The starting design is a 113-residue nanobody against a protein adenylyltransferase from Thermoactinomycetaceae. It lies across a patch of helices and loops, using its framework as well as all three CDRs.

Target sequence: MTSKRLVQLMESPILGHFDLLHLQRIHWYLFQDVYEWAGQLRTETISKPPTVFCLPYFLRPQAERIFAELRSERYLTGLDAESFSDRAAYYLAEINMLHPFREGNGRAQREFIRCLGLNTGYEIDWYALDADAMLEAMIESAHRSRAKLVRMIQISLANEKPNAELIRFYRRN

Starting nanobody: DVQLQASGGGSVQAGGSLRLSCVASQNISGFYGIGWYRQVPGSQRERVALISGTKIVYAGSVEGRFTISRDNAKNSIYLQMNNLKPEDSAVYYCRAVLNRIYWGQGTQVTVSS

The two are predicted to dock like this:
């Protein structure tokens, strides 16, 4: 079910304001057939040792901070491929540390960043990445450096420069 | 700093084959990703093929006809292009990701009908 919904999102991505609600709508869409709590923020503390994610009390204030920063950067519009990859990696890592759902954070946050890319004219192809290398990059971004995650996003880009057709595709509603 | 040197382009009739080569100035086993892009006049460079770890992907328009490969011992990346079509005519660039994005100089492929 989740795989079918990911394929549907390739054809018809979820529009939004690149805020917490937008991320929640993506999670709901992906997991509506799997979890009764799809799209809902968690109320429990979670970890994937050695990583401890944002405490539930701080989820909304931290989300507001992260997404206000994204807005102040004009949703990463107007960047070249290397700058876009660097900043997209930053937000993917920040959202990953937020980890706002009980499960399914990885797929929801990658789809959110893919939508952000489309809105800037970059096509991110998560399928092109080696899954173990991507997992390692995400773990390293929490504890050491985002450098590997930046390289994963650079590899994932299907185009060198912003493509107006991708922007029109994303915004066609 | 990495230098990439692409070669193997040329002219061929439709249905023909070409093999592109790209030699890197250092060991490629540590590269995060290596691939081939192509550019037609008036367009930007678009991905044709990519190796990232054990993952290999192709553009839909070339799948089944093109094969990307690597030879770590020769620091080389290849693109075998079979059953070439006029729409495959482009400048082909190799691209590598290590500490940043590196591009080779292009090699022209021209396919006549």
């Amino acid at each position: 079910m989740t795989s079918k919904r990911l394929v549907q999102l390739m054809e018809s991505p979820i529009l939004g304001h690149f805020d917490l609600l937008h991320l929640q709508r993506i999670h709901w869409y992906l997991f509506q057939d799997v979890y009764e709590w799809a799209g809902q923020l968690r109320t429990e503390t979670i970890s994937k040792p050695p990583t401890v994610f944002c405490l539930p009390y701080f989820l909304r204030p931290q989300a507001e901070r992260i997404f206000a920063e994204l807005r102040s950067e004009r949703y990463l519009t107007g960047l070249d491929a290397e700058s876009f990859s660097d900043r997209a990696a930053y937000y993917l890592a920040e959202i990953n540390m937020l980890h706002p759902f009980r499960e399914g954070n990885g797929r929801a946050q990658r789809e959110f960043i893919r939508c952000l890319g489309l809105n800037t004219g970059y096509e991110i192809d998560w399928y092109a990445l080696d899954a173990d290398a991507m997992l390692e990059a995400m773990i390293e971004s929490a504890h050491r450096s985002r450098a590997k995650l930046v390289r994963m996003i650079q590899i994932s880009l299907a185009n060198e420069k912003p493509n107006a057709e991708l922007i029109r595709f994303y915004r066609r509603n | 700093d990495v230098q990439l040197q692409a070669s193997g382009g040329g002219s061929v009739q439709a249905g023909g084959s070409l093999r592109l080569s790209c030699v890197a100035s250092q060991n490629i086993s540590g590269f995060y990703g290596i691939g081939w892009y192509r550019q037609v006049p008036g367009s930007q460079r678009e991905r044709v093929a990519l190796i990232s770890g054990t993952k290999i992907v192709y553009a839909g328009s070339v799948e089944g006809r093109f094969t990307i490969s690597r030879d770590n011992a020769k620091n080389s990346i290849y693109l075998q292009m079979n059953n070439l079509k006029p729409e495959d005519s482009a400048v082909y660039y190799c691209r590598a990701v290590l500490n940043r994005i590196y591009w080779g100089q292009g090699t022209q492929v021209t396919v006549s009908s």

Residues are numbered sequentially along each chain, not by an antibody scheme. Binder residues Y32, L50 and V97 gather around target I155. CDR2 lies along target residues Y127 to D130, CDR3 meets target E82, R151 and Q154, and framework R45 and R47 form salt bridges with target E160 and D125, respectively. All structures and effects on binding are computational predictions, not measurements. Each variant is compared with the parent, the best design so far.

## Variant 1

R95Q/V97Y changes two CDR3 residues: R95 hydrogen-bonds to the backbone of target Q154, and V97 rests against target R151 and I155. Predicted affinity falls sharply, and the parent stays. No reliable binding pose emerges. Glutamine may be too short or tyrosine too bulky, but their effects cannot be separated.

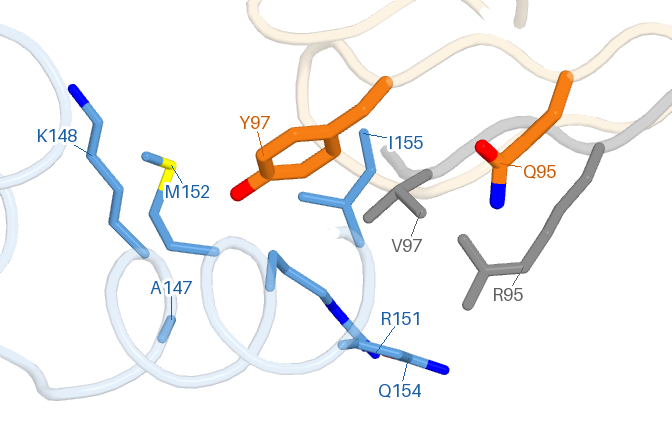
R95Q/V97Y near target R151, Q154 and I155, with old side chains gray, new ones orange and target residues blue. Each close-up shows one of several predicted models, with close polar atoms joined by dashes; the discussion ignores those that don't recur across predictions.

## Variant 2

Y32Q/R95S/V97Q/R100Y alters the same pair, along with Y32, which lies against target K148, R151, M152 and I155, and R100, which pairs with target E82. The set is computed to be strongly unfavorable. The nanobody cannot be placed with confidence, perhaps because nonpolar packing and polar anchors are removed together.

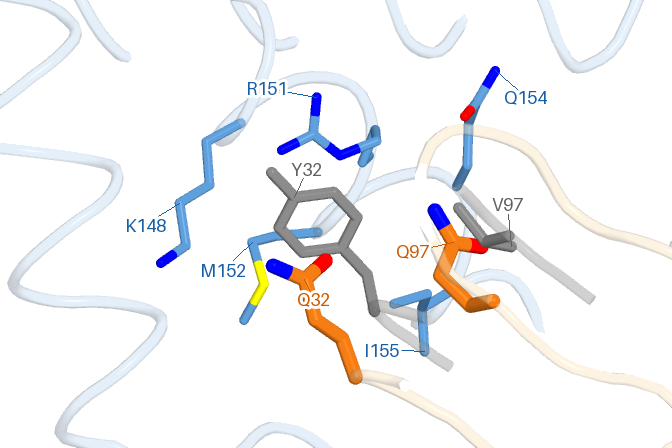
Y32Q and V97Q beside target K148, R151, M152 and I155.

## Variant 3

G33L/S52A replaces two small residues. G33 in CDR1 grazes target I155, while S52 in CDR2 grazes target A128, L129, D130 and I155. The predicted effect is strongly negative, and the pose becomes uncertain. Leucine may not fit where glycine sat, although neither substitution is tested alone.

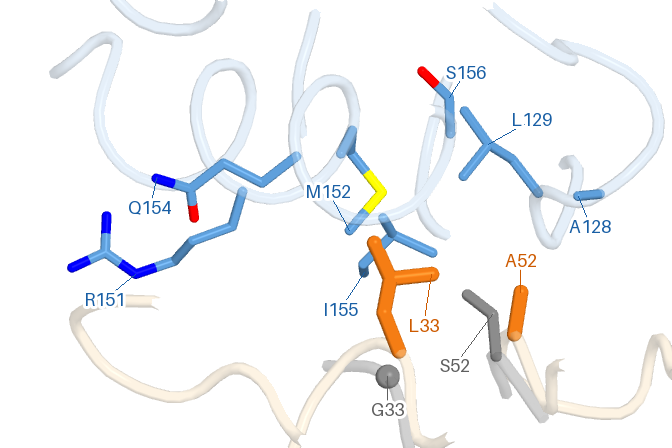
G33L/S52A laid onto the parent's pose, near target L129, M152 and I155.

## Variant 4

S52H/T54K changes the loosely engaged S52 and nearby T54, which hydrogen-bonds to target D130. Predicted affinity rises, and this variant becomes the parent. H52 nestles against target L129, D130, M152 and I155 and hydrogen-bonds to the D130 backbone. K54 bonds to target D130 through its own backbone and forms a salt bridge with target D132. The ring probably fills space that serine left empty, while lysine complements an acidic stretch; either or both may supply the gain.

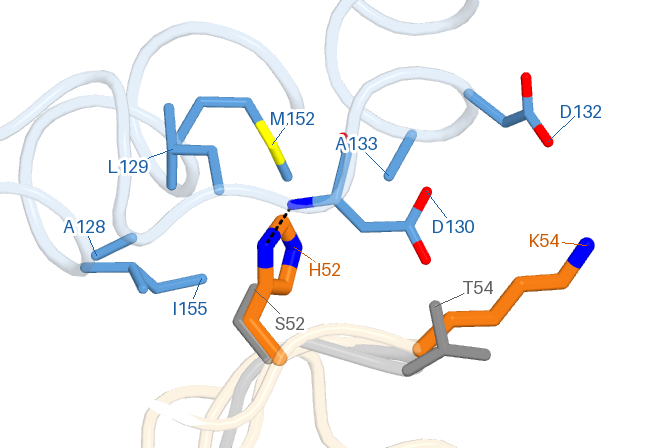
S52H/T54K with target L129, D130, D132, M152 and I155.

## Variant 5

Y32E replaces a CDR1 tyrosine that, in this parent, leans on target R151. The substitution is computed to be favorable and is carried forward. E32 forms a salt bridge with that arginine and also contacts target M152 and I155. Glutamate likely suits the site because its tip matches the positive charge while its methylene groups still offer some packing.

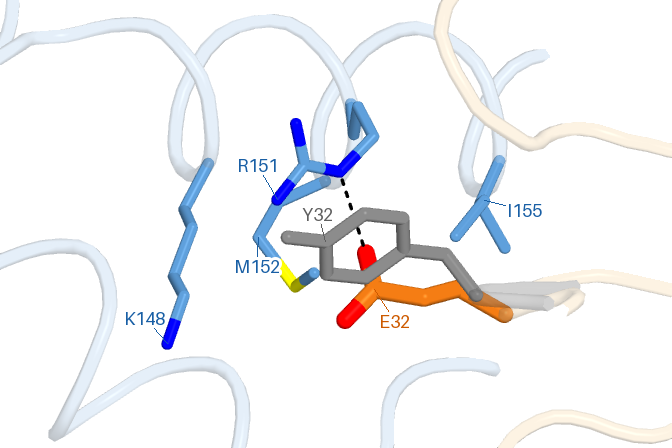
Y32E facing target R151, M152 and I155.

## Variant 6

L50A/H52Y/R100I/I101L spans two loops. In CDR2, L50 touches target I155 and H52 bonds to the target D130 backbone. In CDR3, R100 and I101 both engage target E82, with I101 also against target Q154. Predicted affinity falls steeply. Without a dependable pose, lost packing, a lost charge pair and a larger ring all remain possible causes.

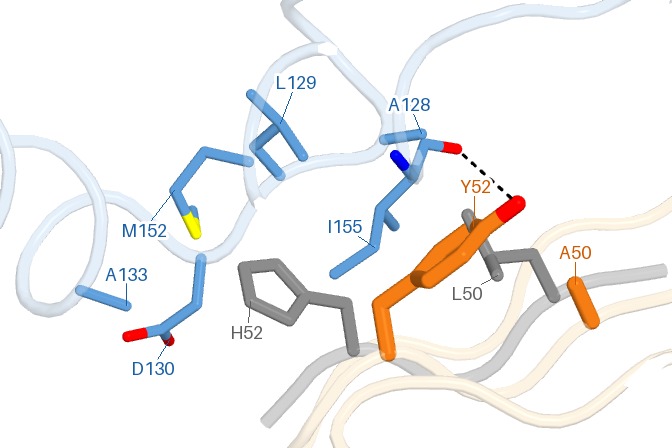
L50A and H52Y near target L129, D130, M152 and I155.

## Variant 7

E32Y/H52S/G53S/K54T restores three starting residues and changes G53, which only brushes target D130. In the parent, E32 and K54 pair with target R151 and D132, and H52 bonds to the target backbone. The predicted effect is negative. Y32 hydrogen-bonds to target R151 and S53 contacts target D130, but S52 and T54 scarcely reach the surface. These contacts apparently cannot replace two salt bridges and the histidine's fit.

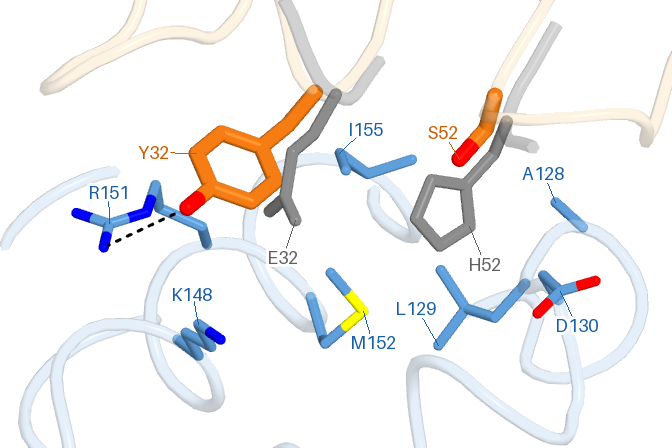
E32Y and H52S with target D130, R151, M152 and I155.

## Variant 8

H52Y alone exchanges the ring that sits among target L129, D130, M152 and I155. It is computed to be highly unfavorable. Tyrosine keeps those neighbors and adds target A133, but loses the hydrogen bond to the D130 backbone. Binder R45, K54 and V97 each lose a contact too. The larger ring probably shifts the nanobody, so touching more residues need not mean fitting better.

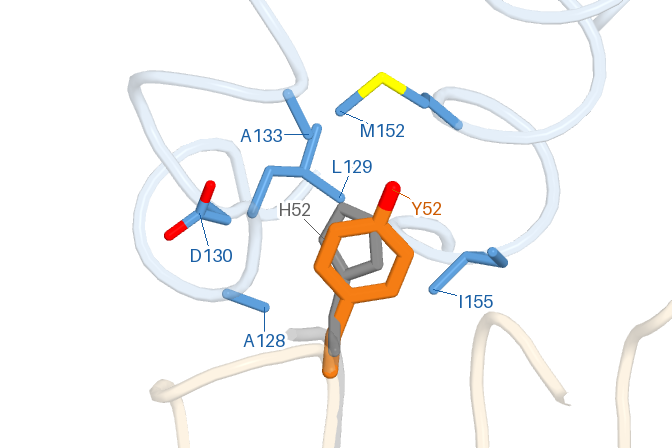
H52Y among target L129, D130, A133, M152 and I155.

## Variant 9

V57S/L98K changes V57, which covers target Y127 and A128 from CDR2, and L98, a CDR3 residue just within reach of target R151. Predicted affinity is essentially unchanged, so the parent is retained. S57 contacts only target A128, and K98 remains marginal. The contact between V57 and target Y127 seems to contribute little.

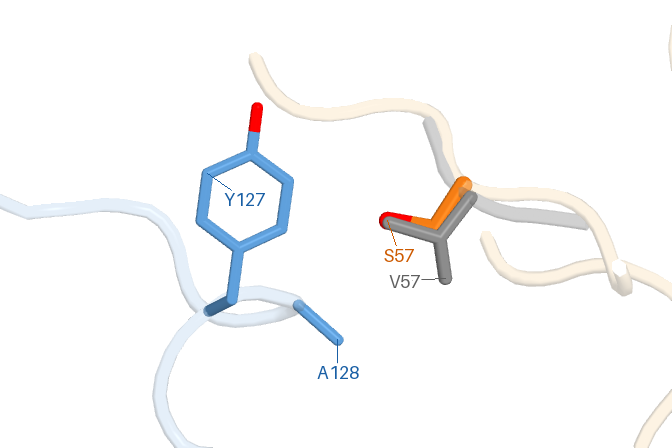
V57S beside target Y127 and A128.

## Variant 10

L98K now appears alone, at the position that skims target R151. The predicted effect is neutral, and the parent stands. Lysine makes as little contact as leucine, suggesting that this side chain lies largely outside the interface.

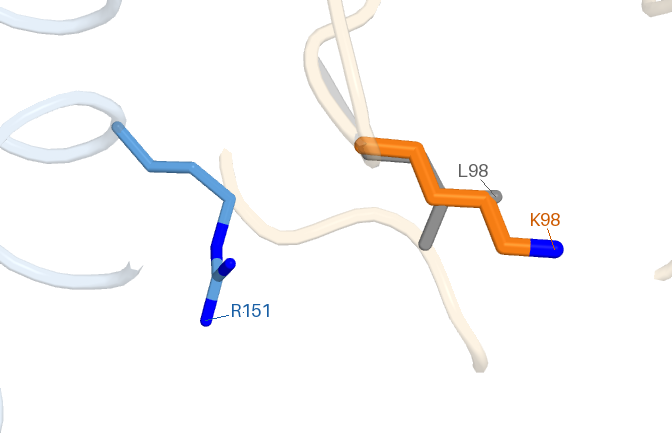
L98K near target R151.

## Variant 11

F31L/G53K/L98K/N99D involves all three CDRs. F31 and N99 have no persistent target contact, while G53 and L98 lightly touch target D130 and R151, respectively. Predicted affinity rises, and all four substitutions pass into the new parent.

K53 lies against target D130 and A133, and the K98 backbone hydrogen-bonds to target R151. E32 gains packing against that arginine, K54 loses its backbone bond to target D130, and L31 and D99 remain unengaged. Lysine beside the acidic D130 is a plausible source of the gain, but no variant isolates it.

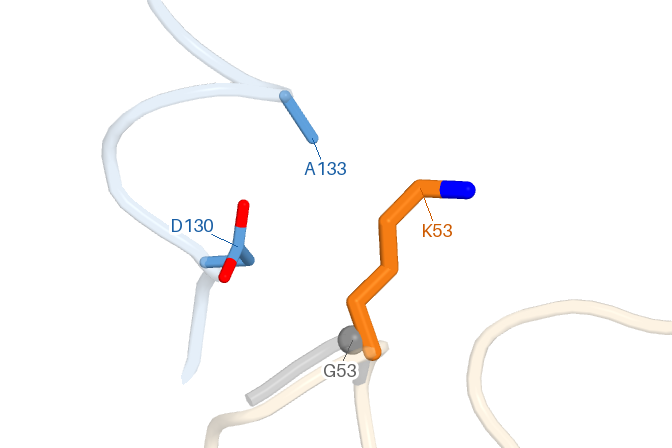
G53K next to target D130 and A133.

## Variant 12

G33I/R100V puts branched side chains at G33, close to target I155, and R100, now only glancing off target E82 and Q154. The pair is computed to be very unfavorable and yields no trustworthy pose. As in variant 3, crowding at position 33 is a reasonable but unproven explanation.

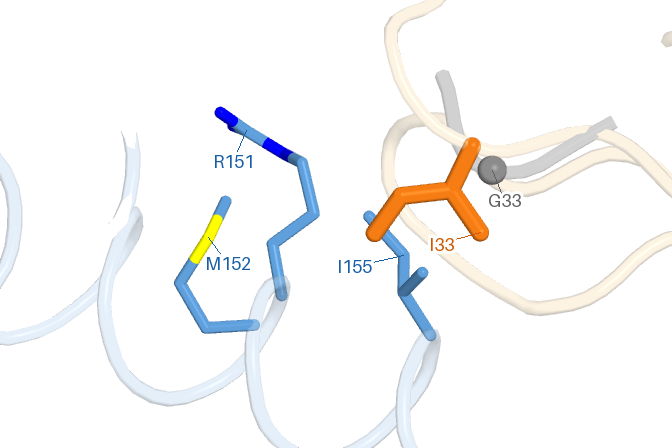
G33I laid onto the parent's pose, near target R151, M152 and I155.

## Variant 13

K55I/R100S changes the lightly engaged R100 and the CDR2 residue K55, which runs along target Y127, A128 and L129 and hydrogen-bonds to the Y127 backbone. Predicted affinity falls. S100 gains a hydrogen bond to target E82, but I55 merely contacts target A128 and D130. K53 also loses touch with target A133, and V57 with target Y127. A looser CDR2 may outweigh the new bond.

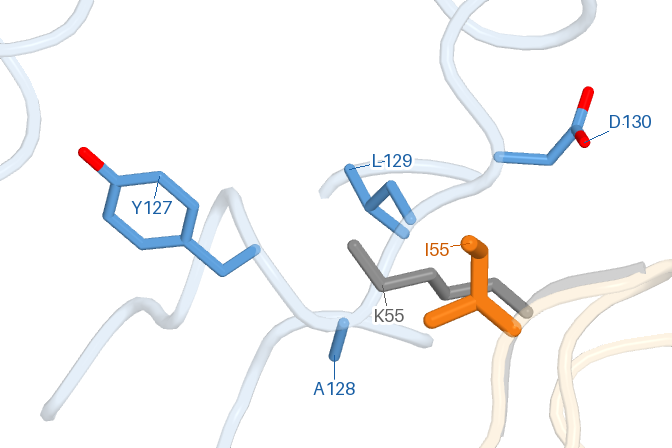
K55I along target Y127, A128, L129 and D130.

## Variant 14

K55L replaces only the lysine bonded to the target Y127 backbone. The predicted effect is negative. Leucine still meets target A128 and L129, but the hydrogen bond disappears and V57 again parts from target Y127. Together with variant 13, this suggests that the position needs a long side chain with a donor at its tip.

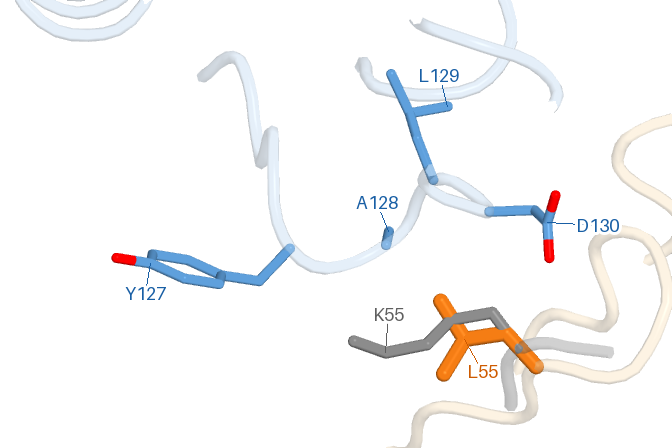
K55L along target Y127, A128 and L129.

## Variant 15

E32A/H52I/R95L/I101Y replaces residues that make polar contacts with target R151, D130, Q154 and E82, respectively. Predicted affinity falls a long way, and no convincing pose is found. Removing three side-chain anchors together is a likely cause, though the added tyrosine could also interfere.

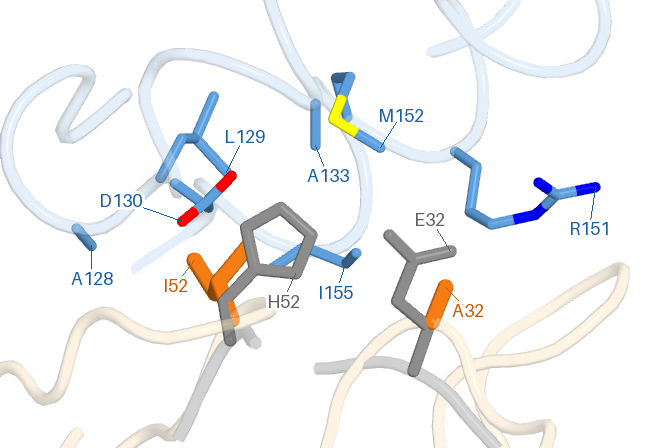
E32A and H52I laid onto the parent's pose, near target D130, R151 and I155.

## Variant 16

E32Y/H52Q/K53G/K98Y changes E32 and K98, both bonded to target R151, and H52 and K53, both against target D130. The combination is computed to be unfavorable. Q52 preserves the backbone hydrogen bond and most of the packing, but Y32 meets target K148 and R151 without a salt bridge, and G53 and Y98 hardly make contact. K54 and K55 gain contacts with target D130, while framework Y37, R45 and R47 each lose one. The cost may be spread across several sites.

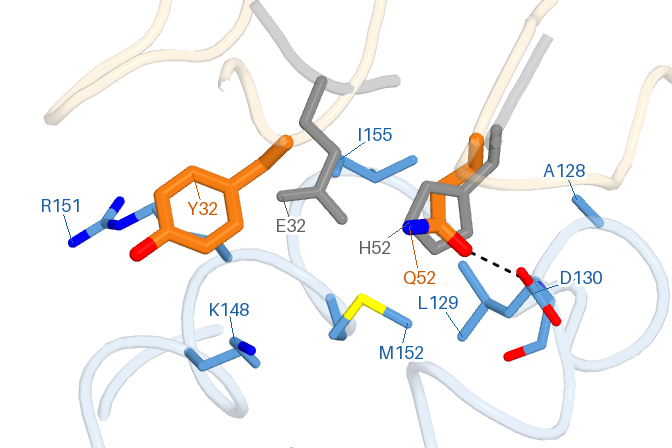
E32Y and H52Q with target D130, K148, R151 and M152.

## Variant 17

R95K keeps the charge of the residue that hydrogen-bonds to the target Q154 backbone. Predicted affinity holds about level, and the parent is kept. K95 bonds to the backbones of target Q154 and L157, while binder Q44 trades contacts at target E160 and K161 for one at N163. Either long, positive donor appears adequate here.

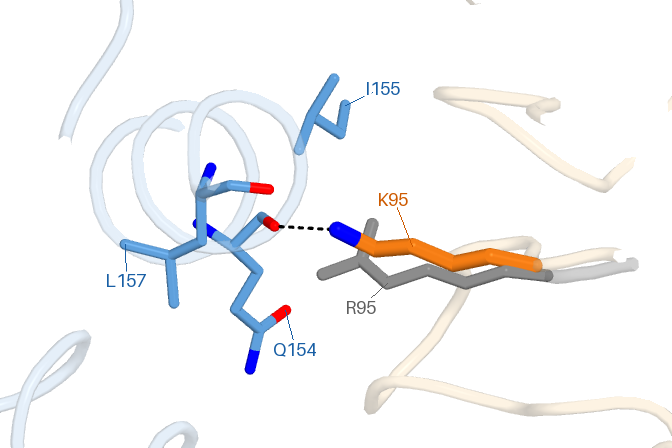
R95K beside target Q154, I155 and L157.

## What this target wants

The best design is variant 11, which carries F31L/Y32E/S52H/G53K/T54K/L98K/N99D. Its interface is confidently modelled, and its predicted affinity is far above that of the start.

Final nanobody: DVQLQASGGGSVQAGGSLRLSCVASQNISGLEGIGWYRQVPGSQRERVALIHKKKIVYAGSVEGRFTISRDNAKNSIYLQMNNLKPEDSAVYYCRAVKDRIYWGQGTQVTVSS

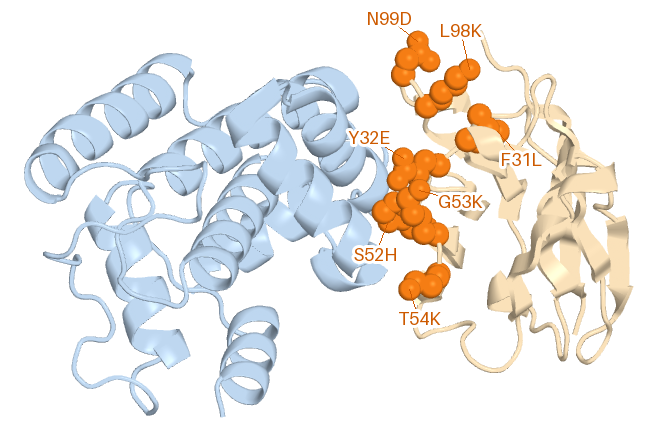
The final complex, with the target pale blue, the binder pale orange and side chains that differ from the start as orange spheres.

The predictions favor snug packing around target I155, supplied by binder E32, L50, H52 and V97, with polar anchors around it. Position 32 does best with an acid facing target R151, and position 52 with a compact ring that can bond to the target D130 backbone. Long donors at 55 (lysine) and 95 (arginine or lysine) reach the target backbone at Y127 and Q154. Lysines at 53 and 54 may suit the nearby acidic stretch, though neither is tested alone and K54 is not among the final contacts. I101 holds target E82, and the unvaried framework residues Y37, Q44, R45, R47 and W103 cover target D125 and the loop from L157 to P162.

Serine at 57 and lysine at 98 are tolerated. The predictions argue against tyrosine at 52 and nonpolar replacements at 55 and, on the weaker evidence of combined substitutions, against bulk at 33 or an uncharged residue at 95.